Nanobody variants against a bacterial LUD domain-containing protein

This site asks a binder to satisfy several kinds of chemistry at once. On a bacterial LUD domain-containing protein, a helical stretch offers an aromatic ring near a positive charge, while a neighbouring loop and strand offer an acidic side chain, hydrophobic groups and backbone hydrogen-bonding partners. The binder is a 126-residue nanobody. All structures and binding outcomes here are computational predictions, not measurements.

Target sequence: MKPSEMFDPKWVDRFVKAAEAAAATVERIGRSPEALKSALVQAAGETEPVLLAEPDFLPPELFAPFRELSNVITHPDDKQLASVRIGVTDAFAGIARTGSVCVSISKNLGGSVSLFAREHIAVLDARSIVPRPRDLFSNHYFQRERLPENFVLITGPSATADMGELVRGVHGPGRVHILLII

Starting nanobody: QVQLVESGGGLVQAGGSLRLSCAASGNIRNVLVMGWYRQTPGSQRELVATIYVESGNFAGNTNYVDSVKGRFTISGDNAKNTVYLQMSSLKPEDTAVYYCNLAKSSDDGTTIRRYWGQGTQVTVSS

Predicted starting complex, target first:
């Protein structure tokens, strides 16, 4: 179905304000693989290793130019998982009231690892912003097939306390950077 | 950790009525929403109706897919941890397996998990 038919630009502004109040940073970007690559490189650099979780909800081709960079890891071994500080995921939704990004943890090991990284860069389509958490469960905003069976709501760095086993996300200051596709 | 038991399905003539029930048990703290979905063979499950929990009660807002508005009513009974789907003016296209769904948060509110019942068949003959 079409979340964009329920899209209201005021939810974007409210989301950004709430996310920043929760100490996340937000950057608006255009919908192109090149814009996404540029923004990700600016946020994560081209030299420090970056874990890229396979996108669950955004088109994989959107990430293709970034995935080709030599510092980007998509299939980490155990050593890489233990040492990588920066993780990139997509998000299937954003919550305007709280500034939270919603990230699936149901099935993808890479997605779970990105939630444990000390810096989390979340890529969110602005058309997936809903007003309140309850709106995730309404066909008015979402089709059922898009809602993961297990997911986390990340509300700024402090929201990483429930990052599964709490292996890394709570040891020091977490950083949350949101790339918001307009 | 959460069990959902549906009941009330069956065979009914077009224009008839059925009432589905879904009893929840187990670890049912922090429930956010319960609802009904339906599925026909070869299709994905479709949302039918949801009822939100507010202040621990099934007295919250409800939501319906357009095709059932005015014909179906979702309600809840807090004492029994049970939600109901009252189906009226049934049509052959309402024929499906109906599934109960429950979404709850973790105790710290940061993780949401969804649970499904086994489903109950509703068949509407023309």
């Amino acid at each position: 179905m079409k979340p964009s038919e329920m899209f209201d630009p005021k939810w974007v502004d409210r989301f950004v304000k709430a996310a920043e109040a929760a100490a996340a940073t937000v950057e608006r970007i255009g919908r192109s693989p090149e814009a996404l690559k540029s923004a990700l490189v600016q946020a994560a650099g081209e030299t420090e290793p970056v874990l890229l979780a396979e996108p669950d909800f955004l088109p994989p081709e959107l990430f293709a130019p970034f995935r080709e960079l030599s510092n980007v890891i998509t299939h980490p071994d155990d050593k890489q998982l233990a040492s990588v500080r920066i993780g990139v995921t997509d998000a299937f939704a954003g919550i305007a009231r709280t500034g939270s990004v919603c990230v699936s943890i149901s099935k993808n090991l890479g997605g779970s690892v990105s939630l444990f990284a000390r810096e989390h860069i979340a890529v969110l389509d602005a058309r997936s912003i809903v007003p309140r958490p309850r709106d995730l469960f309404s066909n008015h905003y979402f089709q059922r097939e898009r809602l993961p069976e297990n997911f986390v709501l990340i509300t700024g760095p402090s929201a990483t306390a429930d990052m599964g086993e709490l292996v890394r996300g709570v040891h020091g200051p977490g950083r949350v950077h949101i790339l918001l596709i307009i | 950790q959460v069990q959902l038991v549906e009941s009330g399905g069956g065979l009914v003539q077009a224009g008839g009525s059925l009432r589905l029930s879904c009893a929840a048990s187990g670890n049912i703290r922090n429930v956010l929403v319960m609802g009904w979905y339906r599925q026909t063979p070869g299709s994905q499950r479709e949302l039918v109706a949801t009822i939100y929990v507010e202040s621990g009660n099934f007295a919250g807002n409800t939501n319906y897919v357009d095709s059932v508005k005015g014909r179906f009513t979702i309600s809840g009974d807090n004492a029994k941890n049970t939600v109901y789907l009252q189906m009226s003016s049934l049509k052959p296209e309402d024929t499906a397996v109906y599934y109960c769904n429950l979404a709850k948060s973790s105790d710290d509110g940061t993780t949401i998990r969804r649970y499904w019942g086994q489903g109950t068949q509703v068949t509407v003959s023309s």

Numbering is sequential along each chain and follows no antibody scheme. Changes are always in the binder, and the residues they touch are the target's. At the start, the binder's CDR1 and CDR2 meet the target's Phe137 and Arg134, and CDR3 runs along the target from Leu147 to Leu153. Each variant is made from the running best, initially this design.

The first variant combines Leu32Tyr, Tyr52Glu and Arg114Thr. Leu32 in CDR1 has no steady partner. Tyr52 in CDR2 rests against Arg134 and hydrogen-bonds to its backbone. Arg114 in CDR3 lies against Leu147 and Glu149, hydrogen-bonds to both backbones and forms a salt bridge with Glu149. If tested, this variant should come out far behind the running best. The model cannot place it reliably. Losing both an aromatic contact and a charge pair is a plausible cause.

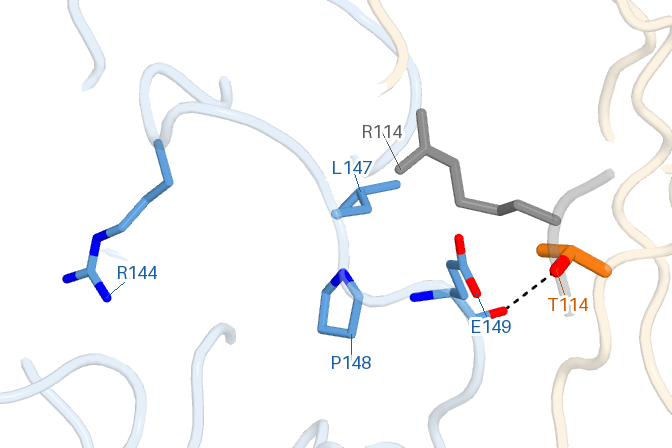
Arg114Thr near Leu147 and Glu149, with the old side chain in gray, the new one in orange and target residues in blue. Dashes in these pictures mark polar contacts in a single prediction; the text counts only contacts that most of the models share.

Arg113Lys and Arg114Lys alter adjacent CDR3 residues: Arg113 touches and hydrogen-bonds to Asn150, and Arg114 pairs with Glu149. Predicted recognition of the target is much poorer, with no dependable pose. Lysine keeps the charge but lacks arginine's flat, hydrogen-bonding guanidinium group, so charge alone seems insufficient at one or both positions.

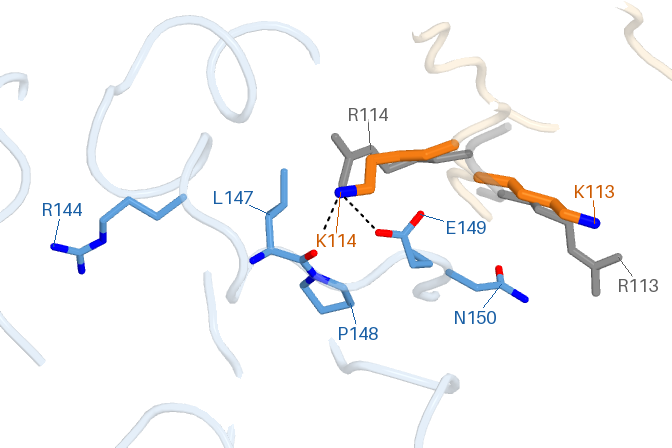
Arg113Lys and Arg114Lys beside target Leu147, Glu149 and Asn150.

Thr110Asn, Thr111Phe and Arg114Asn all fall in CDR3. Thr110 bonds backbone to backbone with Leu153, Thr111 grazes Ile105, Phe151 and Val152, and Arg114 holds Leu147 and Glu149. The model expects greatly diminished binding and leaves the placement uncertain. Asparagine cannot make the salt bridge, and phenylalanine may crowd the strand.

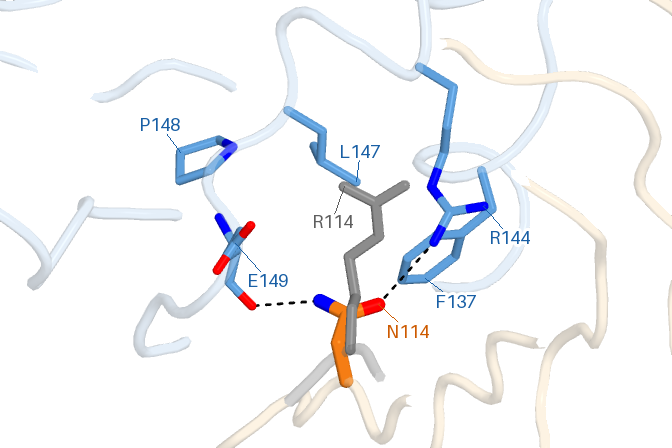
Arg114Asn near target Leu147, Pro148 and Glu149.

Next come Tyr52Lys, Thr111Phe and Ile112Gln. Tyr52 contacts Arg134 and Thr111 skims the strand. Ile112 sits against Phe137, Phe151 and Leu153, pairing its backbone with Phe151. Predicted affinity falls far below the running best, and no trustworthy pose emerges. Lysine would bring a like charge to Arg134, and glutamine a polar group to a hydrophobic cluster. Either could contribute, as could the bulk at 111.

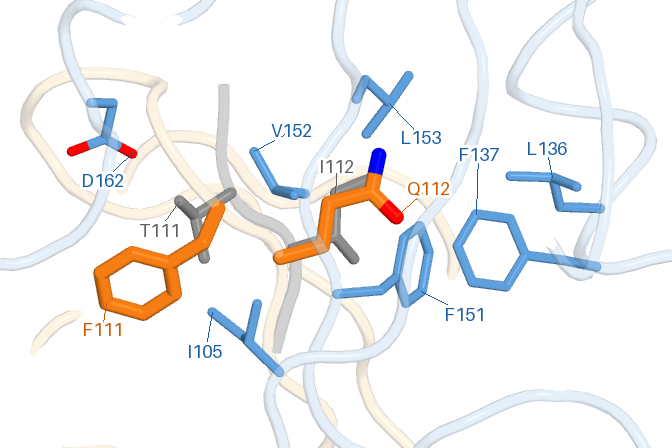
Ile112Gln and Thr111Phe, overlaid on the earlier pose, near target Phe137, Phe151, Val152 and Leu153.

Val33Trp, Ser106Lys and Arg114Leu replace a CDR1 residue touching Phe137, a CDR3 residue with no steady partner, and the partner of Glu149. The variant is expected to trail the running best badly. Its position on the target is unresolved. Tryptophan may be too large beside Phe137, and leucine offers Glu149 no charge.

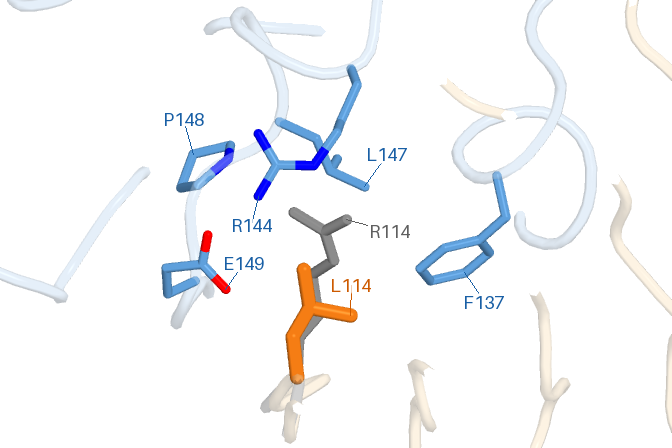
Arg114Leu, overlaid on the earlier pose, near target Leu147 and Glu149.

Thr110Phe, Thr111Arg and Arg114Ile return to the CDR3 residues that meet Leu153, brush the strand and pair with Glu149. Modelled recognition is far poorer, without a reliable pose. An arginine at 111 apparently does not make up for the one removed at 114, though the added bulk could also be responsible.

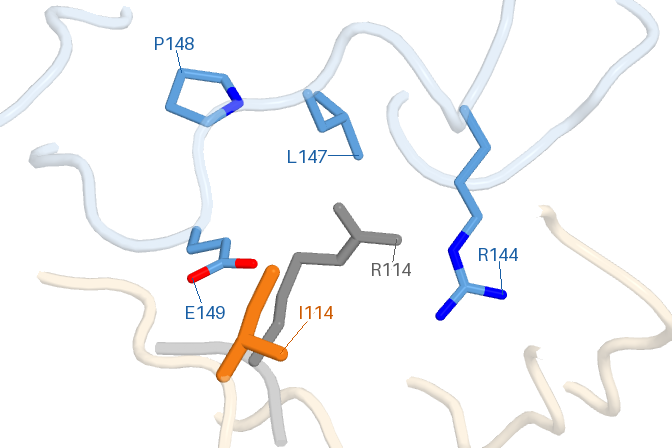
Arg114Ile near target Leu147, Pro148 and Glu149.

Ser106Asn and Thr110Leu change one CDR3 residue with no lasting contact and another that bonds to the Leu153 backbone. Given these changes, the model expects diminished binding. Asn106 finds no partner and Leu110 keeps the backbone bond, so the contacts do not explain the decline.

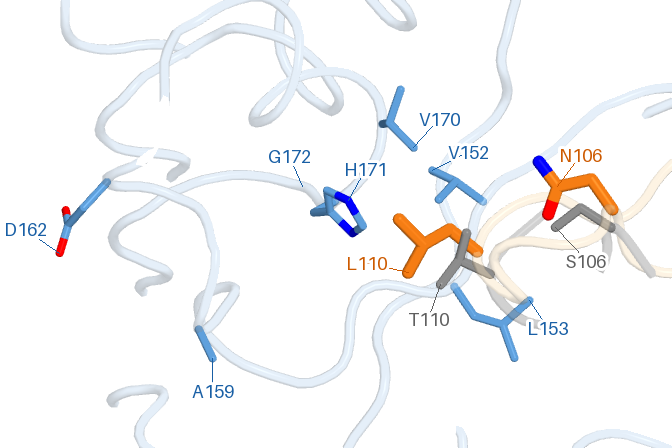
Thr110Leu and Ser106Asn, with target Val152, Leu153, Asp162 and His171.

Leu32Glu, Thr111Ile and Arg114Lys replace an unengaged CDR1 residue, a light contact with the strand, and the arginine at Glu149. Predicted affinity drops steeply, and the model settles on no clear pose. Lysine at 114 again accompanies a large loss, this time with Arg113 intact, although the acid at 32 or the larger residue at 111 may share the blame.

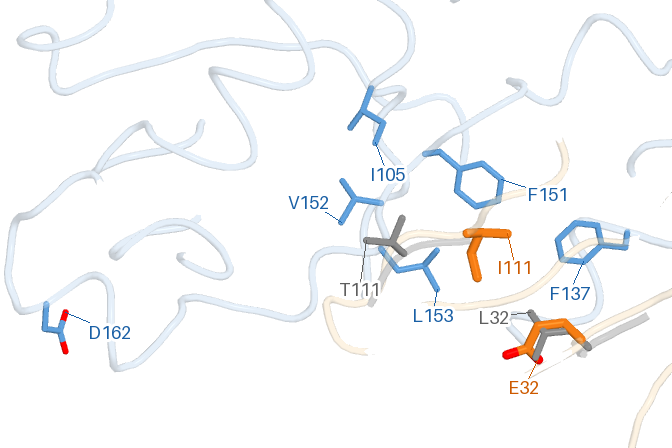
Thr111Ile and Leu32Glu near target Ile105, Phe137, Phe151 and Val152.

Tyr52Arg, Glu54Asp and Arg114Asn alter the CDR2 residue resting on Arg134, its neighbour that forms a salt bridge with Arg134, and the partner of Glu149. In the model, this variant finishes far behind the running best. No convincing pose is found. Arg52 could repel Arg134, the shorter aspartate may not reach it, and Asn114 carries no charge. All the variants lacking Arg114 fare this poorly in the model, which implicates it, though none changes it alone.

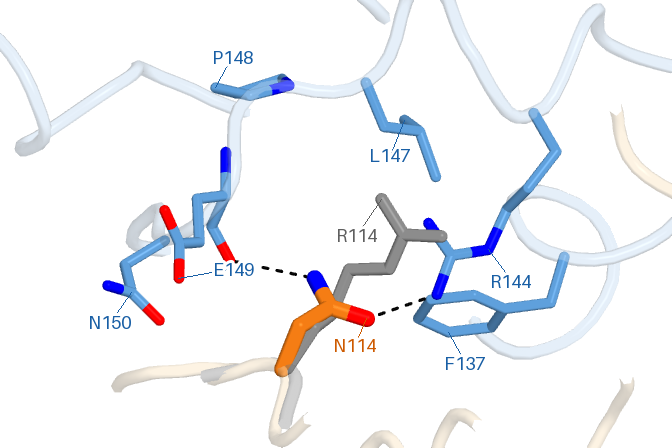
Arg114Asn beside target Leu147, Glu149 and Asn150.

Thr50Asn joins Ser106Asn and Asp108Leu. Thr50 in CDR2 only brushes Phe137, and the two CDR3 residues have no steady partners. Predicted recognition is better, and this becomes the running best. Asn50 hydrogen-bonds to the Phe137 backbone, while Asn106 and Leu108 remain unengaged. The longer reach of the amide is a likely reason, but removing an acid from a loop near the target's Asp162 could help too.

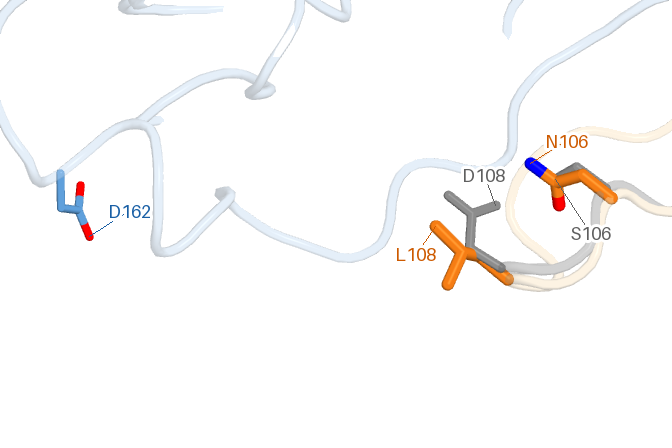
Asp108Leu and Ser106Asn, shown with target Asp162.

Tyr52Phe and Thr110Ser each trim a side chain. Tyr52 now touches Phe137 as well as Arg134, whose backbone it hydrogen-bonds, and Thr110 pairs with the Leu153 backbone. The model expects improved binding, and both changes are carried forward. Phe52 keeps its packing without the hydrogen bond, and Ser110 keeps the backbone pairing. The tyrosine hydroxyl thus appears dispensable, but no new contact accounts for the gain.

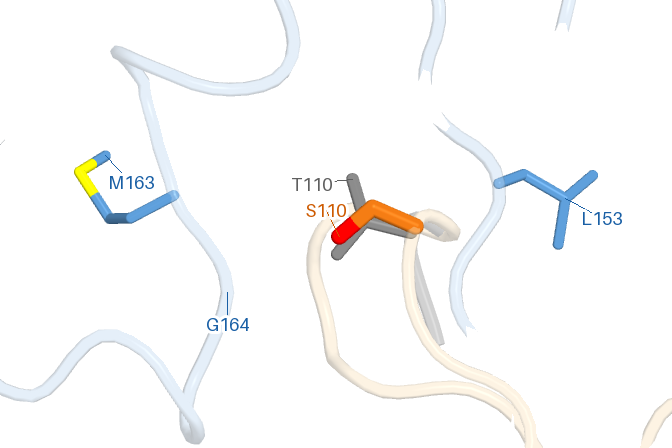
Thr110Ser near target Leu153, Met163 and Gly164.

Val33Pro, Asn57Arg and Thr111Val follow. Val33 touches Phe137, Asn57 in CDR2 has no steady partner, and Thr111 grazes Ile105, Phe151 and Val152. Predicted affinity increases, making this the running best. Pro33 stays on Phe137, Arg57 is unengaged, and Val111 lightly meets Phe151, Val152 and Met163. Elsewhere, the binder's Leu32 gains contact with Phe137 and its Leu108 with Asp162, while its Arg113 stops packing against Asn150 but keeps the hydrogen bond. Proline may set CDR1 in a useful shape, and valine may suit its nonpolar surroundings at much the same size as threonine. The effects cannot be separated.

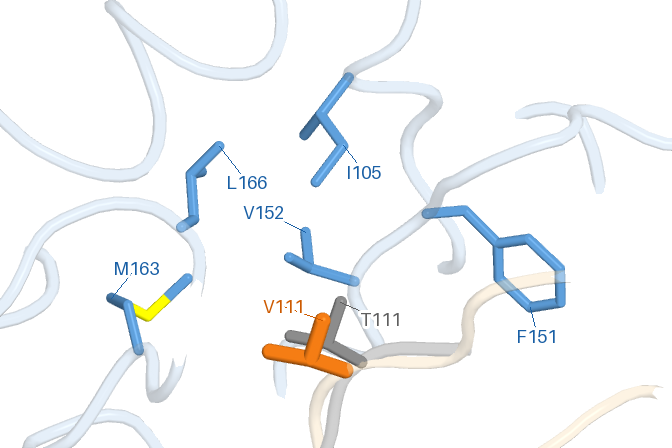
Thr111Val among target Ile105, Phe151, Val152 and Met163.

Phe52Leu, Ile112Phe and Arg113Ile replace the ring touching Arg134 and Phe137, the residue against Phe151 and Leu153, and the hydrogen-bond partner of Asn150. If tested, the variant should land far behind the running best. Leu52 touches only Arg134. Phe112 keeps its predecessor's contacts and adds Phe137, and Ile113 rests on Asn150 without bonding. The extra packing at 112 seems not to offset the losses, or the larger ring may itself fit poorly.

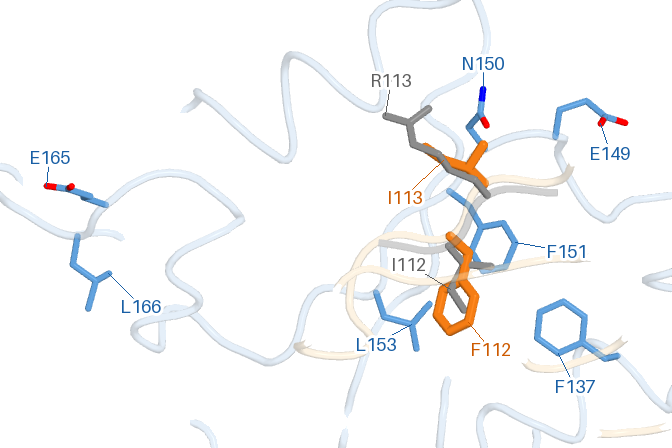
Ile112Phe and Arg113Ile beside target Phe137, Asn150, Phe151 and Leu153.

Leu32Pro, Glu54Tyr and Leu108Glu change the residues that meet Phe137, Arg134 and Asp162, respectively. Computed recognition is much poorer, and the placement becomes uncertain. Tyrosine cannot keep the salt bridge, glutamate would put one acid near another, and a second proline might distort CDR1.

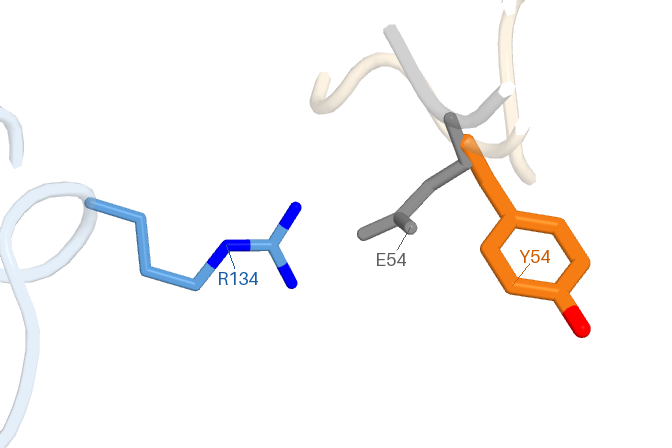
Glu54Tyr, overlaid on the earlier pose, beside target Arg134.

Asn106Ile and Gly109Phe alter CDR3 residues that just brush Asp162 and Leu153. The model expects diminished binding. Ile106 has no steady partner, Phe109 lies against Leu166 and His171, and the pose shifts. The binder's Val111 now packs against Ile105 and Val152 and its Arg113 against Asn150, but its Leu108 leaves Asp162. The new contacts may come at the cost of a loop shape that glycine allowed.

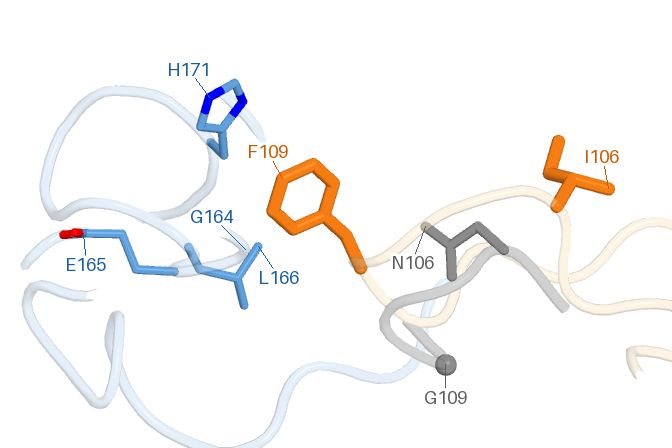
Gly109Phe and Asn106Ile near target Glu165, Leu166 and His171, with the old binder laid onto the new pose.

Ile28Leu accompanies Asn50Thr and Phe52Tyr, which restore two starting residues. Ile28 in CDR1 has no steady partner, Asn50 bonds to the Phe137 backbone, and Phe52 touches Arg134 and Phe137. Predicted affinity decreases sharply. Leu28 stays unengaged, Thr50 merely grazes Phe137, and Tyr52 touches only Arg134. A looser hold on Phe137 is the likely reason, in keeping with the earlier gains, though an indirect effect of Leu28 is not excluded.

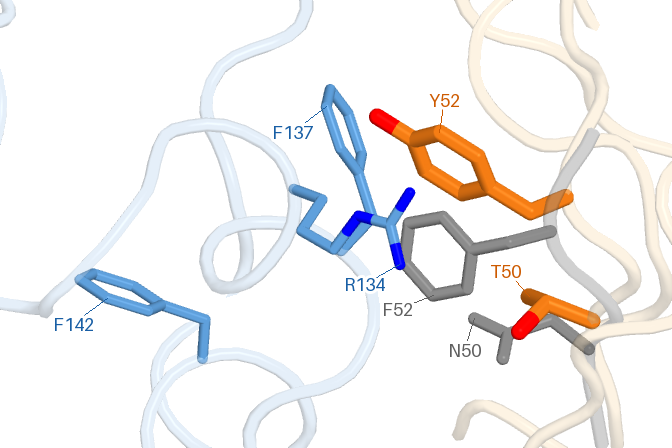
Phe52Tyr and Asn50Thr near target Arg134, Phe137 and Phe142.

The best design overall carries Val33Pro, Thr50Asn, Tyr52Phe, Asn57Arg, Ser106Asn, Asp108Leu, Thr110Ser and Thr111Val. It is predicted to bind far better than the start, with a confidently modelled interface in which its Ser110 also hydrogen-bonds to the backbone of the target's Asp162.

Final nanobody: QVQLVESGGGLVQAGGSLRLSCAASGNIRNVLPMGWYRQTPGSQRELVANIFVESGRFAGNTNYVDSVKGRFTISGDNAKNTVYLQMSSLKPEDTAVYYCNLAKSNDLGSVIRRYWGQGTQVTVSS

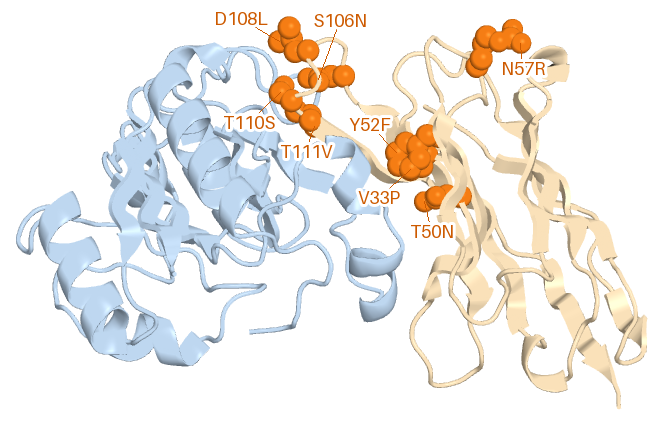
The whole final complex, with the target in pale blue, the binder in pale orange and the side chains that differ from the start as orange spheres.

The predictions favor a binder that holds both the helical patch and the strand. Around the target's Phe137, they favor modest nonpolar side chains (the binder's Leu32, Pro33 and Ala103) and an amide at 50 that reaches the target backbone. For the target's Arg134, they favor phenylalanine at 52 and glutamate at 54. Along the strand, they favor small Ser110 and nonpolar Val111 and Ile112, with backbone bonds from 110 and 112 to the target's Leu153 and Phe151. The binder's Arg113 serves Asn150, and its Arg114, supported by framework Trp116, serves Glu149.

The predictions disfavor replacing Arg114, even with lysine, along with charged residues at 52, a polar residue at 112, an acid at 108 and bulky residues from 109 to 111. Since every variant combines changes, these preferences are inferences from patterns. Added hydrophobic contact is not enough in the model when it comes with a lost polar bond or a shifted pose.